Mutating a nanobody against an XRE-family helix-turn-helix domain

The starting design was a 126-residue nanobody that sat with CDR2 and CDR3 against the XRE-family HTH domain of a DNA-binding transcriptional regulator from Bacillota. Nothing was measured: all structures and outcomes here were computed. Residues are numbered sequentially along each chain, not by an antibody scheme.

Target: MANIEKLRRKAKLSQMQLATAMGVTQGTVSQWETGEIKPRANKLIELAKILNCSIDELFATEDVKVG

Starting nanobody: QVQLVESGGGLVQAGDSLRLSCAASGRTSSSPGMGWFRQALGKEREFVAVIFLDDGKTYYTDSVKGRFTISRDNAKNTVYLQMNSLKPEDTAVYYCARARPGTGYSIFSEESYAYWGQGTQVTVSS

In silico complex, binder last:
């Protein structure tokens, strides 16, 4: 999911820092960011918590704006 | 407005324990969590621990893992930091803070926190 990488970078976290915080490997974070695997629901909630964003933002595209 | 008041700081010896309290009062808005930061003399303020208010999940900076425990009471308006096996390197002003939702900054970053206490000094002598 490309939005995970953008949100992680905005939060100023490396892949390793995010992986450590979530109890997963850096490789798992990389696979989430490329879309090779999708985080399970509990990991999506945890991502949103650590990145201090909504779950909807994890799925949003760059070109979609909701007013 | 939310007011945060820390208490429980003091002067202790290395190896001692200390428990900090943070009482929140006033109008509360939705918040993902409450945390502790610390600032040693001459250093930037750093993240120590956070507890998420919806499910109680906790995160700690590496230097305190296994020694510090963040918790909250049943009223959910008071957060604690139990500090065991204190070291001189833990000497700092400890700040309680309440997060603002949706900042897009890491929950480990002070930019995610909108409300801060005035701090309580913890001094650990060798």
């Amino acid at each position: 999911m490309a939005n995970i990488e953008k949100l992680r970078r905005k939060a100023k976290l490396s892949q390793m820092q995010l992986a450590t915080a979530m109890g997963v490997t850096q490789g798992t974070v990389s696979q989430w960011e490329t879309g090779e695997i999708k985080p399970r629901a509990n990991k999506l909630i945890e991502l949103a918590k650590i990145l201090n964003c909504s779950i909807d933002e994890l799925f949003a595209t760059e070109d979609v704006k909701v007013g | 407005q939310v007011q945060l008041v820390e208490s429980g700081g003091g002067l202790v010896q290395a190896g001692d324990s200390l428990r900090l309290s943070c009482a929140a009062s006033g109008r509360t808005s939705s918040s993902p969590g409450m945390g502790w930061f610390r600032q040693a003399l001459g250093k930037e303020r750093e993240f120590v621990a956070v507890i998420f208010l919806d499910d109680g999940k906790t995160y700690y900076t590496d230097s305190v893992k296994g020694r510090f425990t963040i918790s909250r009471d049943n009223a959910k308006n008071t957060v604690y930091l139990q500090m065991n096996s204190l070291k001189p390197e833990d000497t700092a002003v400890y700040y309680c803070a309440r997060a603002r939702p949706g900042t897009g900054y890491s929950i480990f970053s002070e930019e995610s926190y909108a409300y801060w206490g005035q701090g309580t000094q913890v001094t650990v002598s060798s």

In CDR2, F52 rested against target K49, D54 and D55 formed salt bridges to that lysine, and Y59 met target E46 and I50. In CDR3, R100, G102, T103, G104 and S112 hydrogen-bonded to N52 in a target loop, while S106, I107 and F108 covered target L13, A21 and I50. Each mutant was compared with its parent sequence, the best design up to that point.

The first mutant combined K57R and I107H. K57 grazed target E46, while I107 lay against target I50 and shared a backbone hydrogen bond with it. All told, the variant was predicted to bind far more weakly. No reliable pose emerged. A polar ring may have suited I50 poorly, but neither mutation was tested alone.

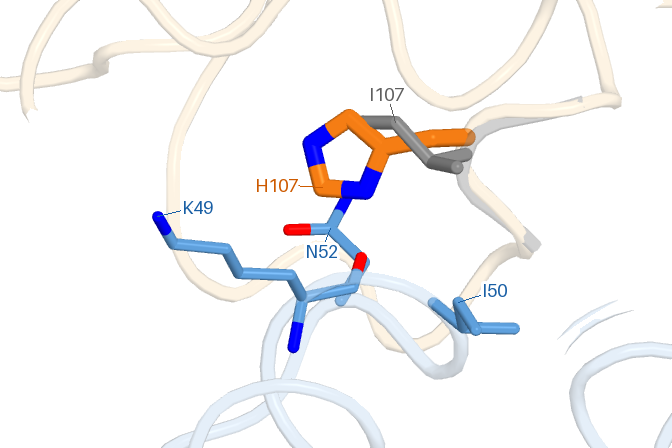
I107H near target K49, I50 and N52, with the old side chain gray, the new one orange and target residues blue. Throughout, dashed lines are the polar contacts of just the one model drawn; the text follows the consensus of the predictions, so the two can differ.

F52E replaced the ring lying against target K49. Predicted affinity was severely compromised, and the nanobody could not be placed with confidence. Glutamate can pair with lysine, but D54 and D55 already did that, so covering the lysine's hydrocarbon stem probably mattered more.

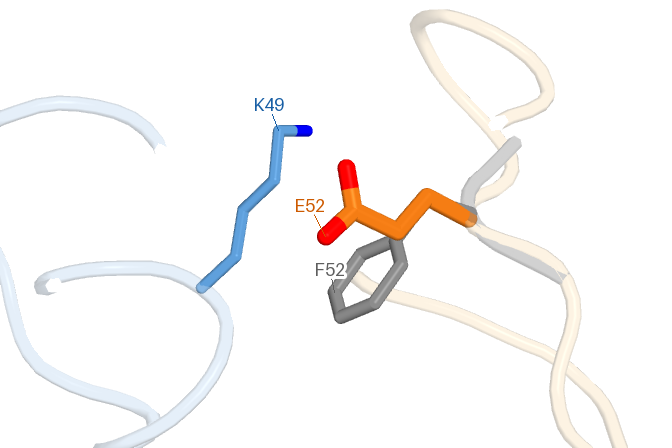
F52E overlaid on the parent pose beside target K49.

F52D with F108Q changed that same ring and the one touching target A21 and I50. The expected effect on affinity was strongly detrimental. The binding geometry was left uncertain; losing hydrophobic surface at either position could have been responsible.

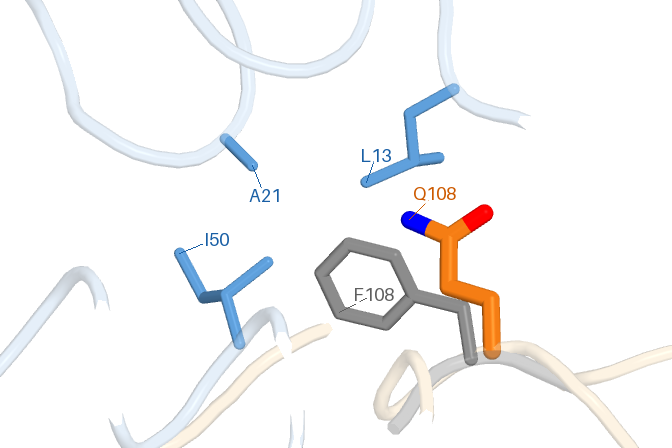
F108Q overlaid on the parent pose near target L13, A21 and I50.

Y105N changed a tyrosine that only skimmed target K10, A11 and I50 through N52. This mutant was predicted to bind more strongly and became the parent sequence. N105 also made only glancing contact, and binder Y59 stopped packing against target E46, so the contacts did not explain the gain.

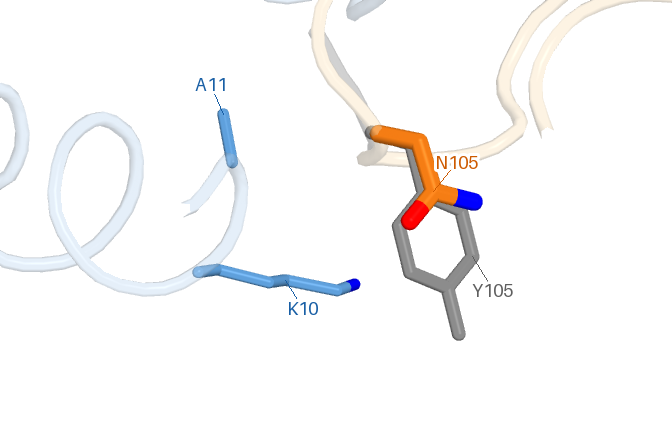
Y105N beside target K10 and A11.

Next came G104R with S106H. G104 bonded backbone to backbone with target N52, and S106 sat against target L13. Computed affinity fell sharply, with no dependable pose. Either larger side chain might have crowded the loop.

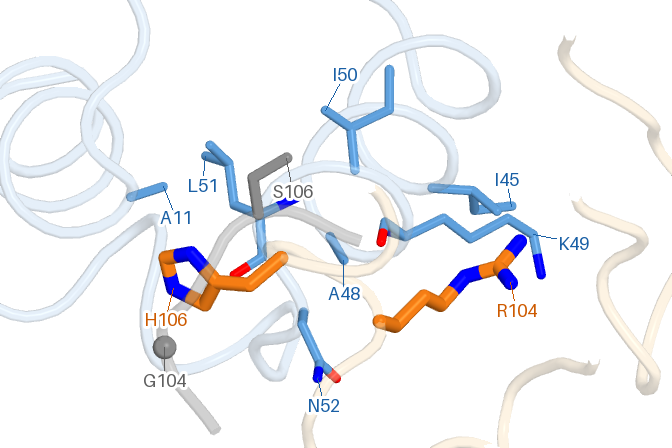
S106H and G104R overlaid on the parent pose near target A11, I50 and N52.

G102P with S112K altered two hydrogen-bond partners of target N52. The modelled effect on affinity was highly detrimental, and no convincing complex formed. Proline restricts the backbone and lacks an amide hydrogen, while lysine is much longer than serine, so either could have disturbed the bonding around N52.

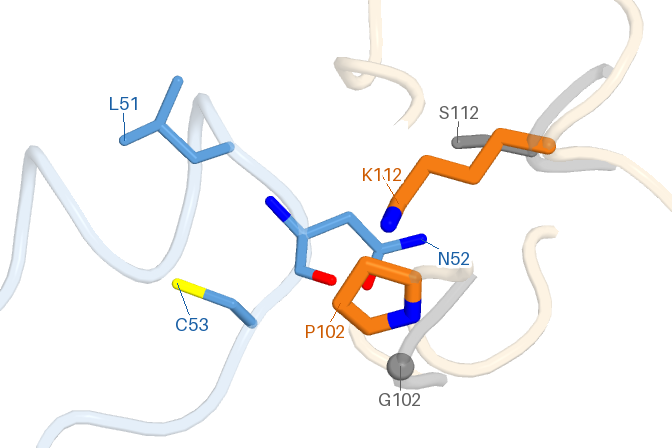
S112K and G102P overlaid on the parent pose near target L51, N52 and C53.

G102D with G104H replaced two glycines whose backbones bonded to target N52. Overall, the pair was predicted to bind more strongly, and both were carried forward. The backbone bonds survived, and binder T103 now packed against N52. H104 lay against target K10, C53 and E57 and hydrogen-bonded to E57. That plausibly outweighed putting D102's negative charge near the same glutamate, although the mutations were not separated.

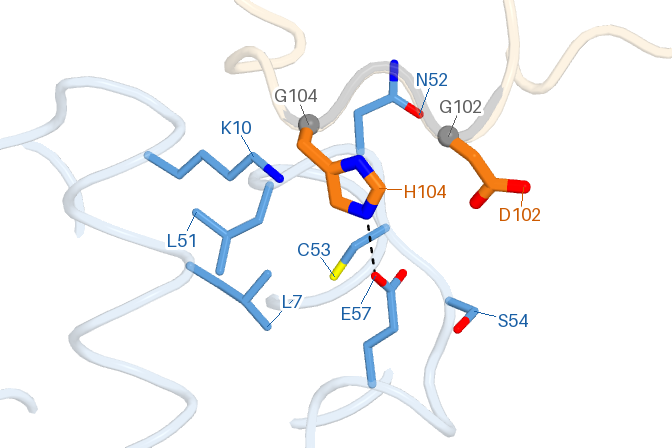
G104H and G102D with target K10, N52, C53 and E57.

S112D changed only the serine bonded to target N52. Predicted affinity was badly compromised, leaving no trustworthy pose. Aspartate brought extra size and charge and could not donate a hydrogen bond as the hydroxyl could, any of which may have mattered.

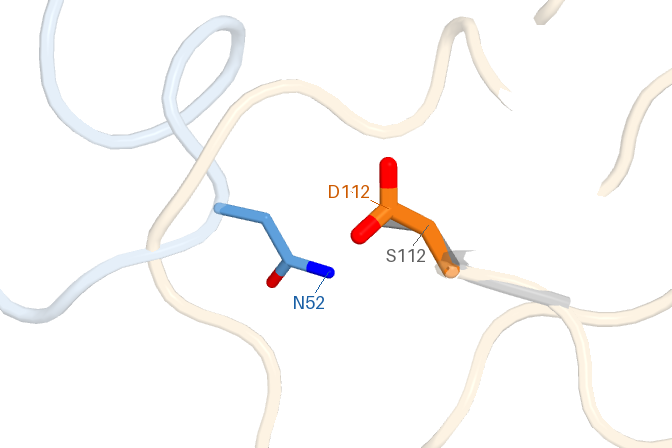
S112D overlaid on the parent pose beside target N52.

S106A removed the hydroxyl from the serine against target L13. The expected effect on affinity was very harmful, and the nanobody's placement became uncertain. Alanine would ordinarily suit a leucine neighbor, so that contact offered no explanation. Perhaps the hydroxyl helped shape CDR3.

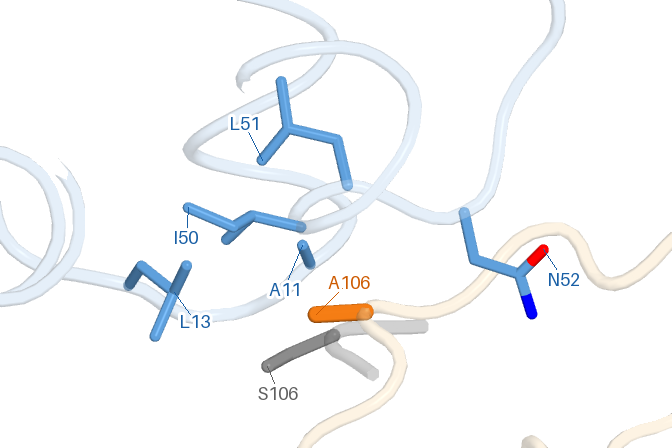
S106A overlaid on the parent pose near target A11, L13 and I50.

K57R was then paired with D102Y. In this parent, K57 formed a salt bridge with target E46, and D102 bonded through its backbone to target N52 while sitting near target E57. Predicted binding was stronger, and both mutations entered the parent sequence. R57 traded the salt bridge for a hydrogen bond to target N42 and packing against I45 and K49, while binder Y59 gained a hydrogen bond to E46. Y102 kept the backbone bond and covered target C53 and S54. Added packing and relief of charge repulsion could both have helped. In hindsight, I107H looked the likelier problem in the first mutant.

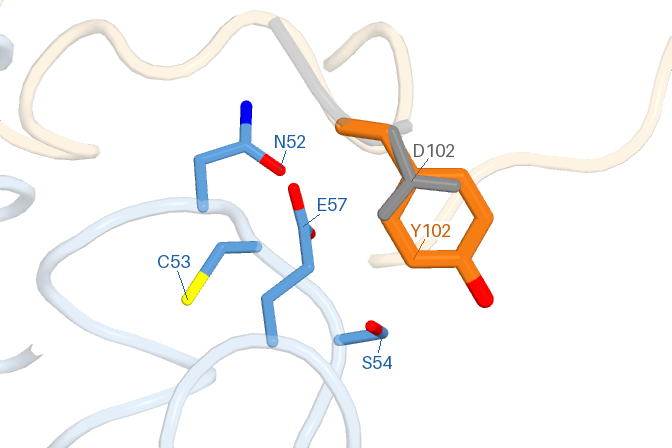
D102Y with target N52, C53, S54 and E57.

S106G with S112G removed the side chains touching target L13 and N52, respectively. Modelled affinity was heavily compromised. Both glycines merely brushed the target, and binder T103 lost its packing on N52. Binder H104 reached target L7 and N105 gained a backbone bond to N52, but these apparently could not replace what the serines had supplied.

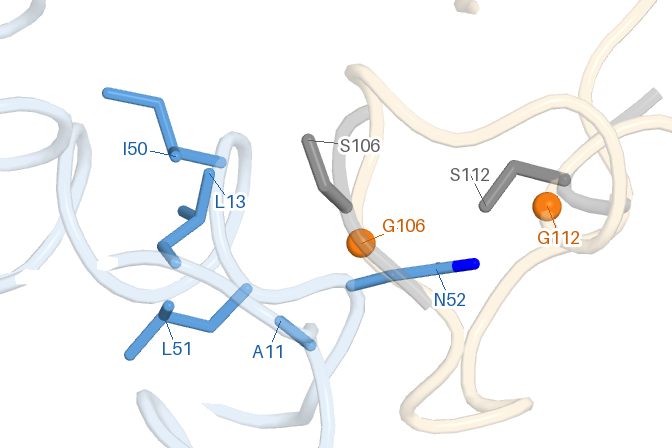
S106G and S112G with target L13, I50 and N52.

H104Y exchanged the ring that contacted target K10, C53 and E57. The computed effect on affinity was detrimental. Tyrosine kept the same packing partners and the hydrogen bonds to target N52 and E57, so the contacts did not account for the preference for histidine.

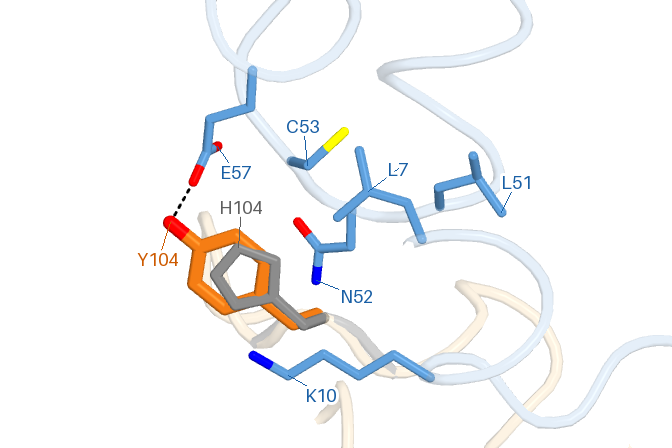
H104Y among target K10, N52, C53 and E57.

R57H with H104E changed the arginine spanning target N42, I45 and K49 and the histidine bonded to target E57. All told, this mutant was expected to bind far more weakly. It had no credible pose. Histidine may have lacked arginine's reach, and E104 may have been repelled by target E57.

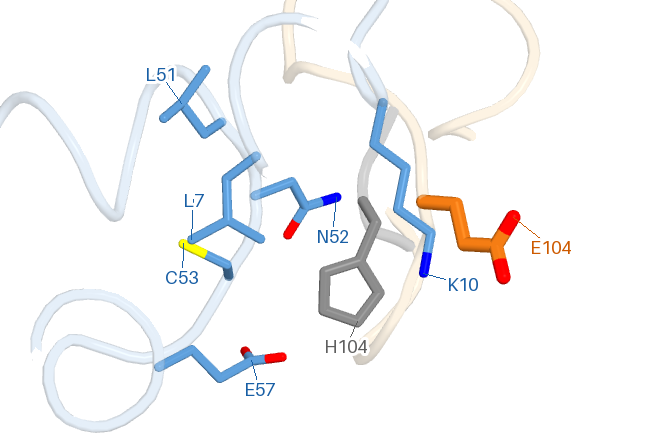
H104E overlaid on the parent pose near target K10, C53 and E57.

R57E with N105R altered the same arginine and the asparagine skimming target A11 and I50 through N52. Predicted affinity dropped steeply, and the pose was unresolved. An acid near target E46 was one plausible cause, though R105 could also have contributed.

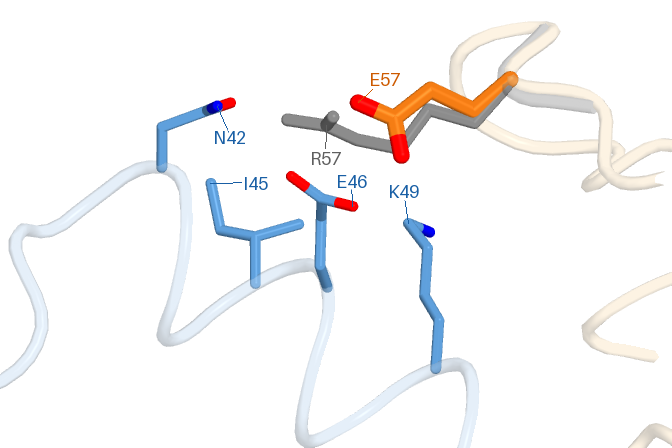
R57E overlaid on the parent pose near target N42, I45, E46 and K49.

S106I put a branched hydrocarbon in place of the serine beside target L13. The effect on predicted affinity was severely detrimental, with no reliable placement. Since alanine had also fared badly, size alone seemed an insufficient explanation, which again suggested a role for the hydroxyl.

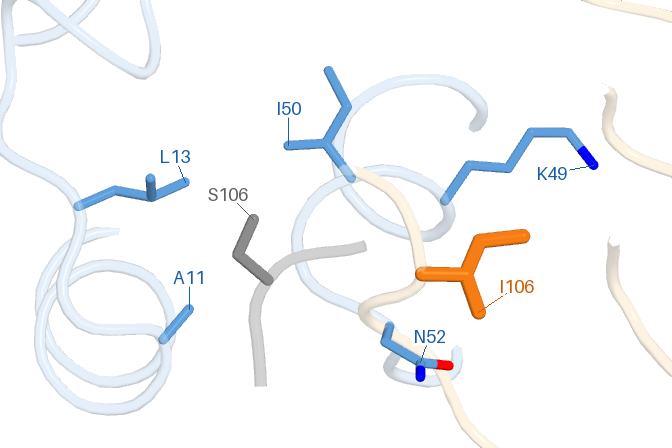
S106I overlaid on the parent pose near target L13, I50 and N52.

Y59R came with T103I. Y59 hydrogen-bonded to target E46 and touched I50, while T103 held target N52 through backbone and side chain. The variant was predicted to bind much more weakly and lacked a well-defined pose. Losing either the aromatic ring or the threonine hydroxyl could have explained it.

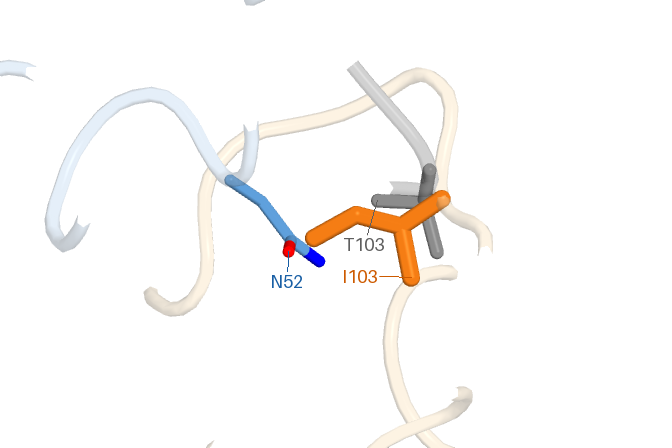
T103I overlaid on the parent pose beside target N52.

T103G alone removed the side chain that bonded to and leaned on target N52. Computed affinity was greatly compromised. G103 retained only the backbone bond, and binder Y59 lost its hydrogen bond to target E46. Backbone pairing by itself appeared insufficient here.

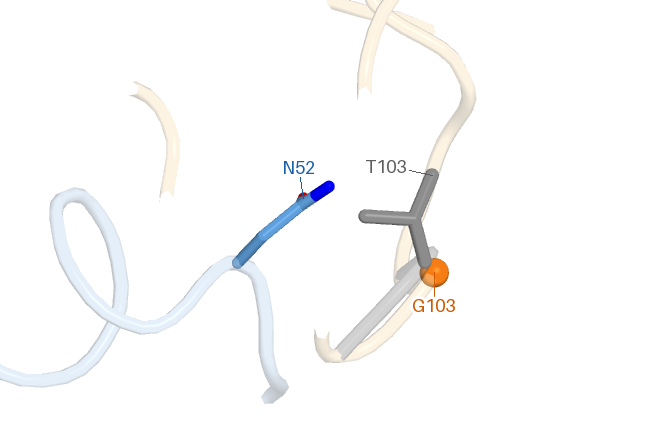
T103G beside target N52.

Y102N replaced the ring covering target C53 and S54. Essentially no effect on affinity was expected, and the parent sequence kept tyrosine. N102 preserved the backbone bond to target N52 and added a hydrogen bond to the S54 backbone, which may have offset the lost packing.

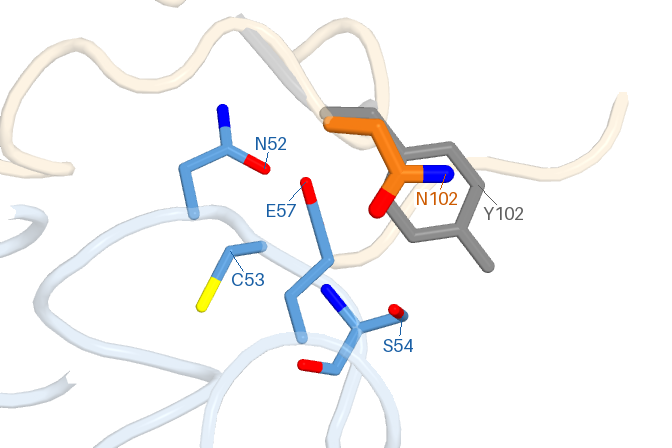
Y102N with target N52, C53, S54 and E57.

Y59F with I107V trimmed two residues touching target I50, removing the hydroxyl bonded to target E46 and one carbon from the isoleucine. Taken together, they were predicted to weaken binding greatly. Both still touched I50, V107 kept its backbone bond, and binder F59 and R57 rested against E46. The missing hydrogen bond was the visible loss, but a looser fit from valine could also have counted.

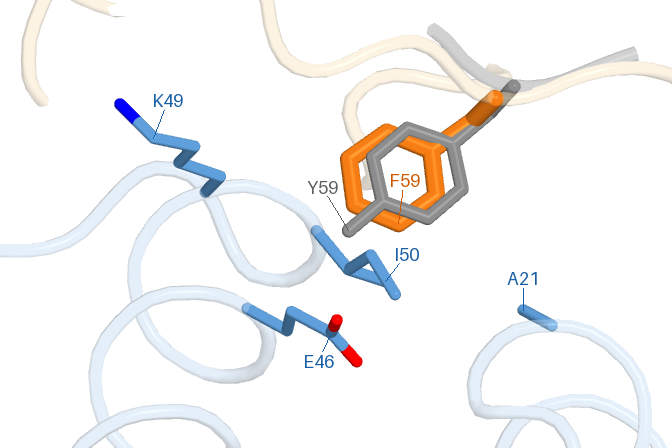
Y59F with target A21, E46, K49 and I50.

The best design carried K57R, G102Y, G104H and Y105N. It had a confidently modelled interface and was predicted to bind far better than the start.

Final nanobody: QVQLVESGGGLVQAGDSLRLSCAASGRTSSSPGMGWFRQALGKEREFVAVIFLDDGRTYYTDSVKGRFTISRDNAKNTVYLQMNSLKPEDTAVYYCARARPYTHNSIFSEESYAYWGQGTQVTVSS

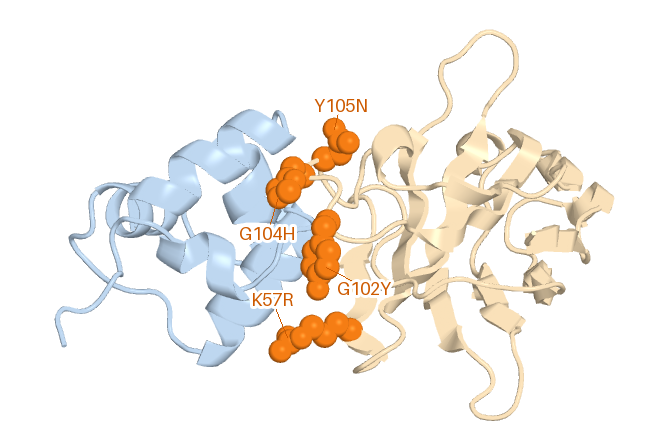
The final complex, with the target pale blue, the nanobody pale orange and side chains that differ from the start as orange spheres.

For this target, the predictions favored surrounding N52 with hydrogen bonds from the CDR3 backbone and the small hydroxyl side chains of T103 and S112. They also favored serine at binder position 106 beside target L13, hydrophobic I107 and F108 over target I50, and Y59 bridging target E46 and I50, although those last three were only changed in double mutants. Target K49 was best served by aromatic F52, alongside the acids D54 and D55, which were never varied.

Around that core, the predictions favored histidine at binder position 104, a long arginine at 57, neutral tyrosine or asparagine at 102, and asparagine over tyrosine at 105. They argued against an acid at 52 or 112, replacing S106, or stripping the side chain from T103, and, less conclusively, against acids at 57 and 104.